Scientist: This site on a GAD-related domain-containing protein from Gammaproteobacteria mixes aromatic and aliphatic side chains on helices and strands with polar loops. How does an antibody cover the greasy parts while satisfying the polar ones?

The target sequence is: MDEDFAFFLDNFGPAIERNLVPELSIARYKNKLPEQLLDYWSAYGWCGYAGGLLWTVNPHDYDHVLDQWLAATSIHKQDSYHVIARSAFGILYIWGENSGYCLTLNSYISR

The starting Fv is: VH: QVQLQESGPGLVKPSETLSLTCSISGVSINDQQWSWIRQSPGKGLEWIGYIFILGLTNYNPSLKSRLTISVDTSKNQFSLKITSVTAADTAVYYCASPDPLDLFGFAYWGQGTPVTVSS VL: EIVLTQSPATLSVSPGGRASLSCRASQSIGDMLSWYQQKPGQAPRLVIYGASNRATDISPRFSGSRSGTDFNLTISRMQSGDFAVYFCQQAGRGSRTFGQGTKLEIK

Computed backbone of the complex, before any changes:
Amino acid sequence: MDEDFAFFLDNFGPAIERNLVPELSIARYKNKLPEQLLDYWSAYGWCGYAGGLLWTVNPHDYDHVLDQWLAATSIHKQDSYHVIARSAFGILYIWGENSGYCLTLNSYISR
Amino acid sequence: QVQLQESGPGLVKPSETLSLTCSISGVSINDQQWSWIRQSPGKGLEWIGYIFILGLTNYNPSLKSRLTISVDTSKNQFSLKITSVTAADTAVYYCASPDPLDLFGFAYWGQGTPVTVSS
Amino acid sequence: EIVLTQSPATLSVSPGGRASLSCRASQSIGDMLSWYQQKPGQAPRLVIYGASNRATDISPRFSGSRSGTDFNLTISRMQSGDFAVYFCQQAGRGSRTFGQGTKLEIK
């Protein structure tokens, strides 16, 4: 087990409500998302952490929402972005393929 | 207001492990990306790596095999370990973070802590 | 690996004058470049992010621009607090790298 992820589980609790991630989905995001995240998908699926306060998600399910939110900004032209997690309160956590930078968006307010 | 403060030993012996902690106030550690950056006269500013949600890390490739960055949520702290240190690891070490809505720069910095690697 | 080349290494400007600092990226990084000011004994301070956006509490005398892979920081009406070392930093290619700095000193 990766030491960084073992430390994460000690702080955030075990995976809950696990959904199997198809190998095709892992292949789709290879070299686009962090290898660590894809390893979490393989080991635990798309699931909840911290008692359901933080969820890993299928990024494809959020592509159109992300595109709509970012359409009025210049940042969509600078990288390719993917939603990798959500909170129980509708916060979306976003990863850039090249920058690795993370945005947060409050999808609850503007849907 | 986000505030960051580095702590740890200022002197480390060669071949041992450098270990530093950054204490965070004003924001939850889960809400941002957290970086370590160092500065030395010979190499200037050098980004070491960051940690993000889910324990996701990204390390400077030149240091990757010796690095661990980790989070302690209960203390609202993140830490740096560099193993097998040499004189080349002598630097001022900073913790830093971007603003969550500002994509590209480090808006928040600690004061820096000098670390010397010496026998 | 992205190399950021800053020029000049040292720039002398009279108080009230105008400074123009250059940073060139070895590959395209879009607008993913930031500028920092650093005074002796202090941490770097973000002045420009996203190539051209001023950071919080930064005077409008500071402006940033990009043309392709060439980035400039311009400081007008130089004040005593502006004499410092300036670094550029990129975030566009996985890792982060810094330029080696330009020392802006009083003429």

Colleague: All the structures and binding effects here are predictions, with no binder ever made or assayed. Numbering is sequential along each chain. HC and LC mark the antibody's heavy and light chains, and other residues are the target's.

Scientist: What does HC P98V do in CDR-H3?

Colleague: Predicted binding is about the same. Neither proline nor valine makes lasting contact with the target. Elsewhere, HC T73 gains a hydrogen bond to the N11 backbone and HC Y50 loses contact with W95. The starting design stays.

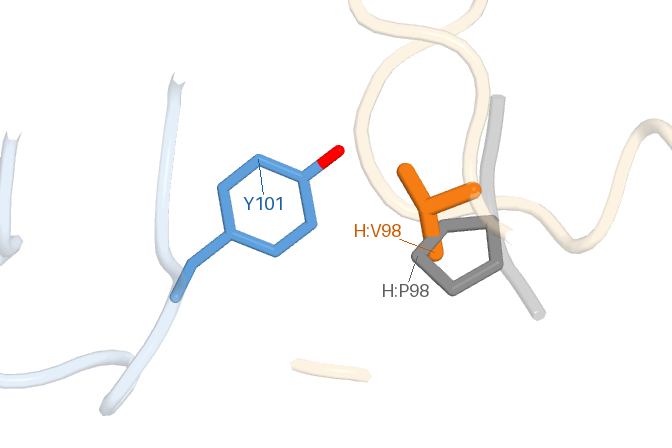
HC P98V is shown with target Y101, with the old side chain gray, the new one orange and the target blue. The close-ups each come from a single predicted structure, whose polar contacts are dashed; the text counts only contacts that most of the models share.

Scientist: And HC P100M, in the same loop?

Colleague: It is computed to be roughly neutral. A backbone hydrogen bond to Y101 gives way to methionine resting against T104, perhaps an even trade. It isn't kept.

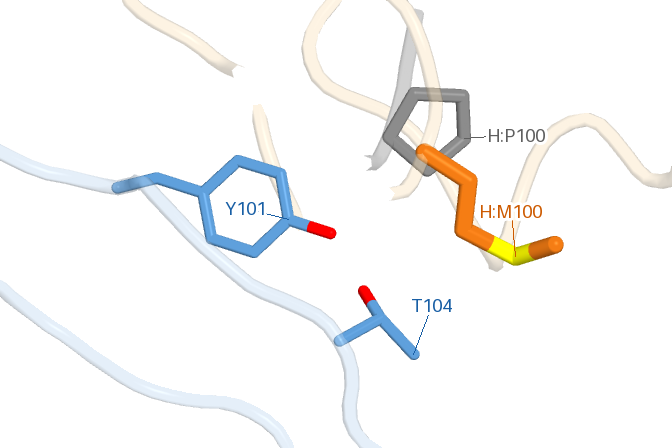
HC P100M is shown with target Y101 and T104.

Scientist: What about HC L54V in CDR-H2?

Colleague: Predicted binding is far weaker, with no reliable bound structure. The leucine nestles among F8, Y40, Y49, L54 and T56, and its backbone hydrogen-bonds to Y40. Valine is shorter and branches near the backbone, so it probably cannot fill this largely hydrophobic pocket.

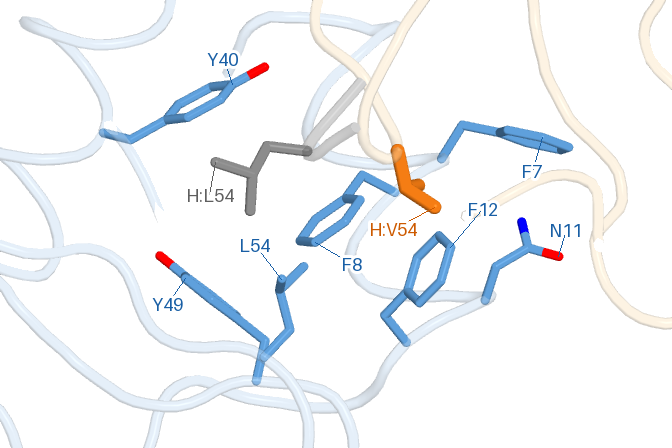
HC L54V, overlaid on the earlier pose, is shown with target F8, Y40, Y49 and L54.

Scientist: Suppose HC F52N comes with LC D31S, A91I and G94P.

Colleague: That variant is a much poorer predicted binder and cannot be placed with confidence. Originally, HC F52 lies against Y93, W95 and C102, LC D31 meets Q78, and LC A91 grazes S99. LC G94 makes a backbone hydrogen bond with N98. Losing the ring or stiffening CDR-L3 could hurt, but the effects can't be separated.

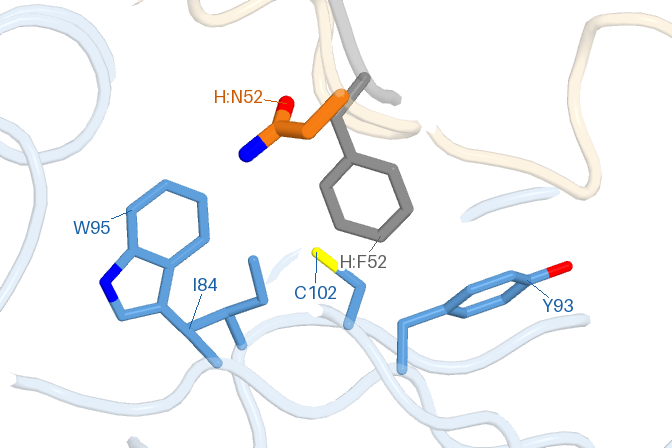
HC F52N, overlaid on the earlier pose, is shown with target I84, Y93, W95 and C102.

Scientist: How about HC G55V, L56W and P98I with LC G94N?

Colleague: The combination is computed to be very unfavorable, and its binding geometry is uncertain. The HC G55 backbone normally hydrogen-bonds to Q36, while HC L56 fits against P34, Q36, L37 and Y40. Enlarging both may crowd that surface, though the other mutations could contribute.

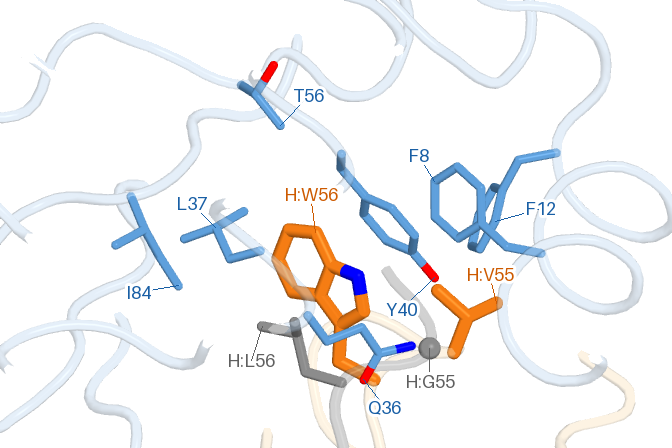
HC L56W and G55V are shown with target Q36, L37 and Y40.

Scientist: What does HC L56Y do alone?

Colleague: It is predicted to bind far more weakly, with no dependable placement. Tyrosine is hydrophobic too, but its long, flat ring probably fits poorly where leucine sits against L37 and Y40.

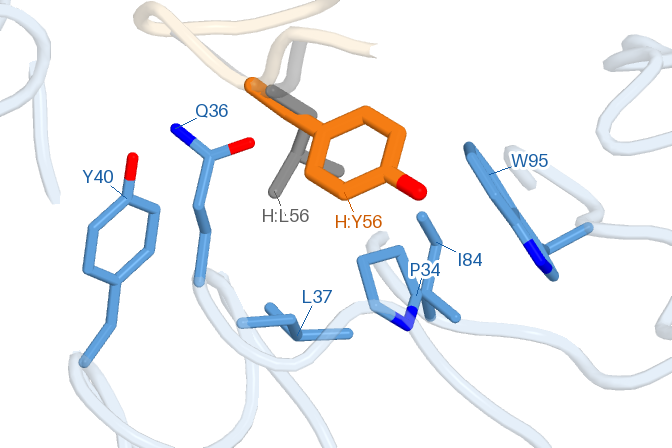
HC L56Y, overlaid on the earlier pose, is shown with target P34, Q36, L37 and Y40.

Scientist: Take HC D31P, Y50F, L54Y and L56I together.

Colleague: They are greatly inferior by the score, and no trustworthy complex emerges. HC D31 only brushes Y93 and T104, and HC Y50 touches W95. Reshaping both of the closely fitted leucines is a plausible cause, though unproven.

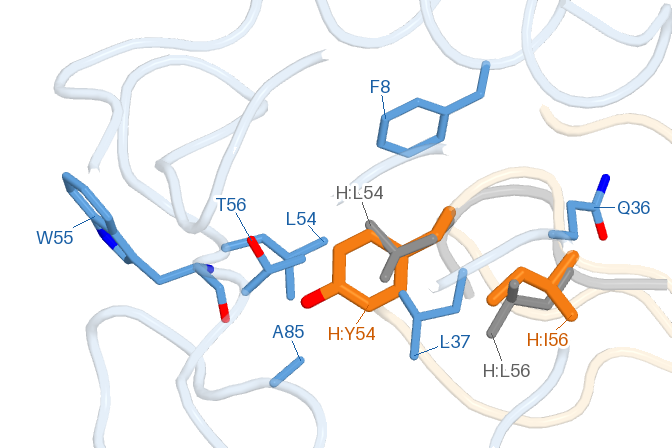
HC L54Y and L56I are shown with target F8, Q36, L37 and L54.

Scientist: And HC F52E by itself?

Colleague: Predicted binding is much weaker, without a credible bound arrangement. Glutamate replaces the ring beside Y93, W95 and C102, likely sacrificing nonpolar contact and putting a charge where water is scarce. The starting design is still the best design so far.

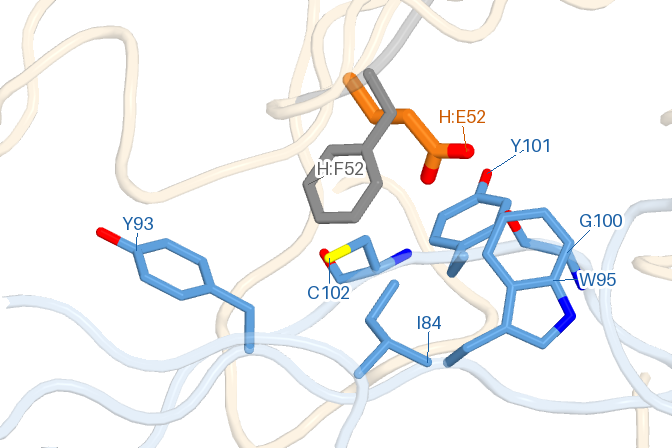
HC F52E is shown with target I84, Y93, W95 and C102.

Scientist: What happens with LC G94R in CDR-L3?

Colleague: Predicted binding is far stronger. Arginine keeps glycine's backbone hydrogen bond with N98, lies against W95 and adds a hydrogen bond to the E97 backbone. Its long stem and polar tip seem suited to an aromatic ring bordering a polar loop. Elsewhere, LC D31 gains a backbone hydrogen bond to Q78. This becomes the best design so far.

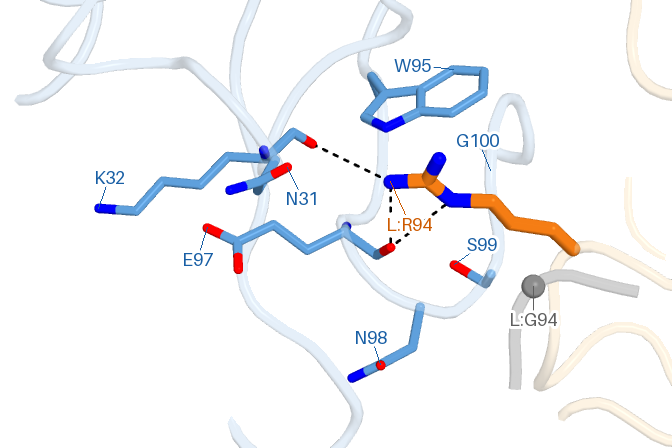
LC G94R is shown with target W95, E97, N98 and S99.

Scientist: On that design, what about HC G55S, P100I and L103F with LC I29G?

Colleague: The score hardly moves, so they aren't kept. HC S55 makes a backbone hydrogen bond to Q36, and HC F103 reaches W69 and I75. However, HC I100 lacks proline's backbone hydrogen bond to T104, and LC G29 loses a faint contact with Q78. Gains and losses may cancel.

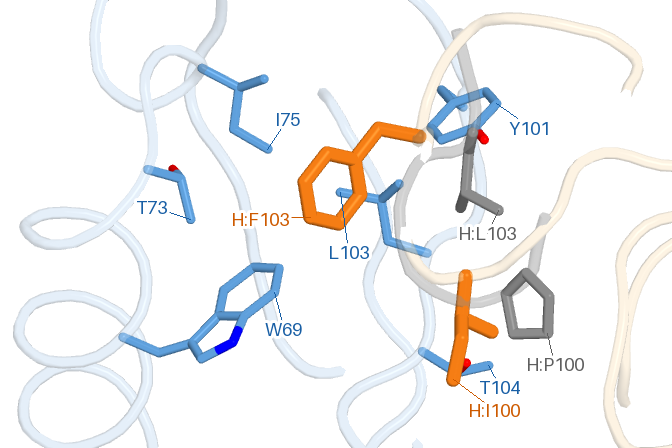
HC L103F and P100I, with the old binder overlaid on the new pose, are shown with target W69, I75 and T104.

Scientist: How do HC Y50W and F52Y fare with LC R93K and R96W?

Colleague: That variant is a poorer predicted binder. HC W50 touches W95 but loses tyrosine's hydrogen bond to the Y101 backbone. HC Y52 gives up I84, W95 and Y101 for Y93, C102 and hydrogen bonds to L103 and T104. LC W96 keeps the hydrogen bond to S99 but loses the one to Y101, and LC K93 stays peripheral. With contacts both gained and lost, no single cause stands out.

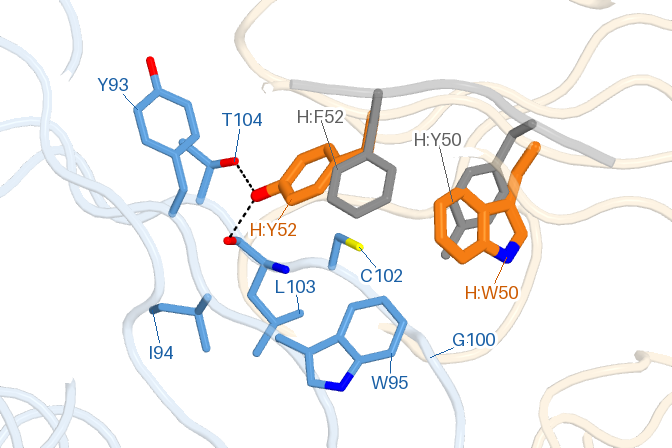
HC F52Y and Y50W are shown with target Y93, W95, C102 and T104.

Scientist: What does HC P100N do?

Colleague: Predicted binding is essentially unchanged. Asparagine hydrogen-bonds to both the backbone and side chain of T104, while HC F52 loses contact with W95. New hydrogen bonds may do little more than replace those to water. It isn't kept.

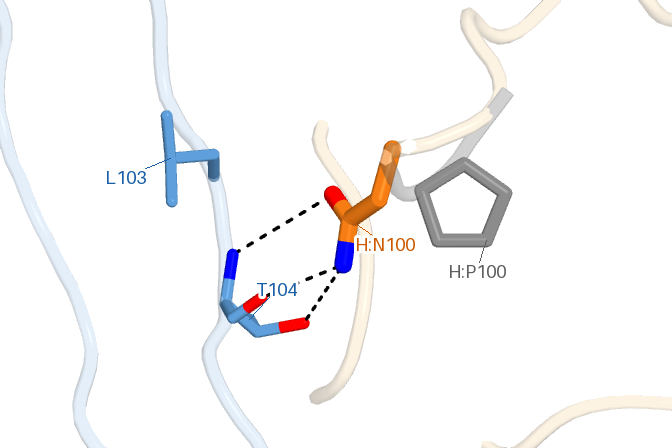
HC P100N, with the old binder overlaid on the new pose, is shown with target L103 and T104.

Scientist: Consider HC Y50W, L54Y, L56I and L103D.

Colleague: They are computed to be strongly unfavorable. HC Y54 occupies the pocket and even reaches A85, but HC I56 loses Q36 and Y40. HC W50 again forfeits the Y101 hydrogen bond. HC D103 makes one to Y101, yet loses L103 and brings charge to a greasy patch. Any of these mutations could be costly.

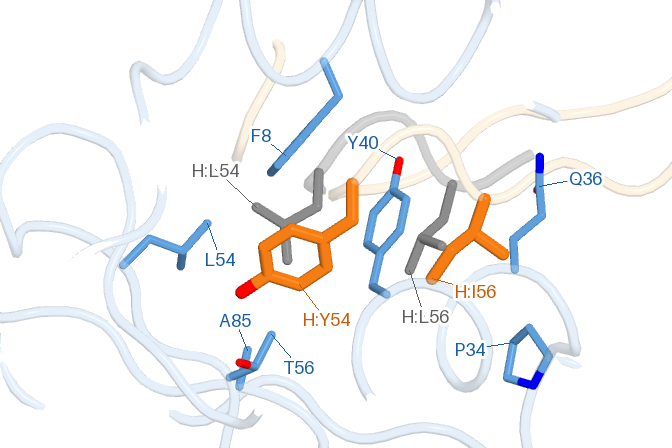
HC L54Y and L56I are shown with target F8, P34, Y40 and A85.

Scientist: What about HC D31L, I53V and P98G with LC G30K?

Colleague: This variant is predicted to bind more tightly. Where aspartate only skimmed Y93, HC L31 meets I91 and makes a backbone hydrogen bond to T104. HC V53 keeps Y93 and trades I84 for L54 and A85. LC K30 leans on Q78 and hydrogen-bonds to the K77 backbone, while HC G98 has no lasting contact. Better use of the site's edges may explain the gain, though no mutation is isolated. All four join the best design so far.

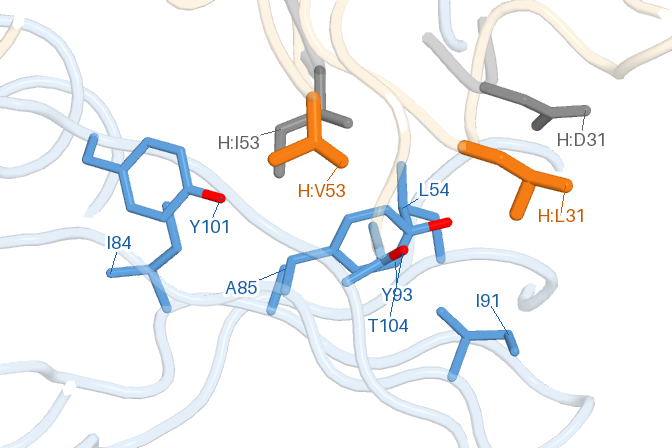
HC I53V and D31L are shown with target L54, A85, I91 and Y93.

Scientist: And adding HC N30M, Q32Y, D102A and L103P?

Colleague: The result is superior by the score, and all four carry forward. HC M30 keeps the backbone hydrogen bond to Y93 and adds nonpolar contact with F12. HC Y32 just reaches T104, and HC A102, like the aspartate, makes no persistent contact. HC P103 retains I75 and Y101 and might steady the loop. The credit belongs to the group.

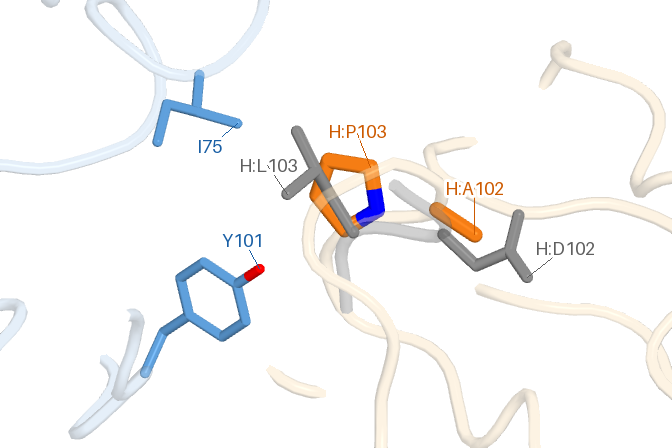
HC L103P and D102A are shown with target I75 and Y101.

Scientist: What about HC Y32F, F52L and V53D with LC G92Y?

Colleague: Predicted binding is far weaker. HC L52 gains W95 but loses I84 and Y93. HC D53 hydrogen-bonds to Y93 but loses L54, putting charge in nonpolar surroundings. HC F32 drifts from T104, while LC Y92 settles against N98. I suspect the CDR-H2 mutations, but can't separate them from the rest.

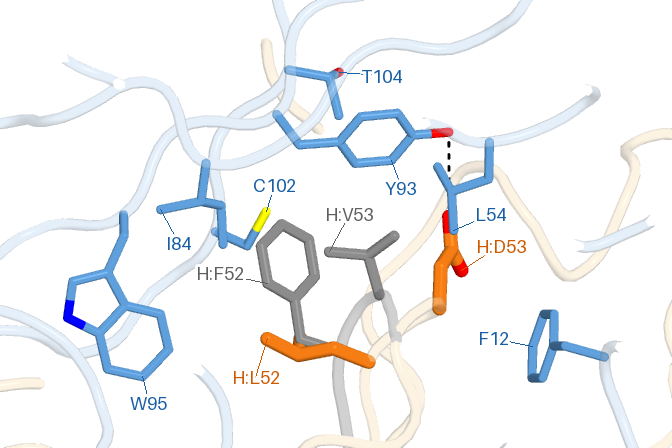
HC F52L and V53D are shown with target L54, I84, Y93 and W95.

Scientist: Which design is best overall?

Colleague: The one with HC N30M, D31L, Q32Y, I53V, P98G, D102A and L103P, plus LC G30K and G94R. It is a far better predicted binder than the start, with a confidently modelled interface.

Its sequence is: VH: QVQLQESGPGLVKPSETLSLTCSISGVSIMLYQWSWIRQSPGKGLEWIGYIFVLGLTNYNPSLKSRLTISVDTSKNQFSLKITSVTAADTAVYYCASGDPLAPFGFAYWGQGTPVTVSS VL: EIVLTQSPATLSVSPGGRASLSCRASQSIKDMLSWYQQKPGQAPRLVIYGASNRATDISPRFSGSRSGTDFNLTISRMQSGDFAVYFCQQAGRRSRTFGQGTKLEIK

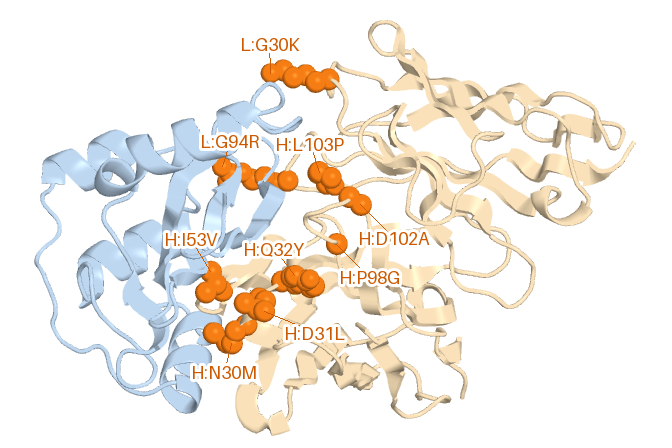
The final complex is shown with the target pale blue, the binder pale orange and the mutated side chains as orange spheres.

Scientist: So what does this target want from a binder?

Colleague: The predictions favor a closely fitted hydrophobic CDR-H2: phenylalanine at HC 52 against Y93 and C102, leucine at HC 54 in the F8 and Y49 pocket, and leucine at HC 56 against L37 and Y40. They also favor arginine at LC 94, spanning W95 and the E97 backbone.

Evidence from grouped mutations supports nonpolar side chains at HC 30, 31, 53 and 103, lysine at LC 30, and keeping HC Y50 and LC R96 as hydrogen-bond donors. HC 98 and 100 appear tolerant. The predictions argue against shortening HC L54, putting a large ring at HC 56, or bringing acidic side chains into the hydrophobic center, especially at HC 52.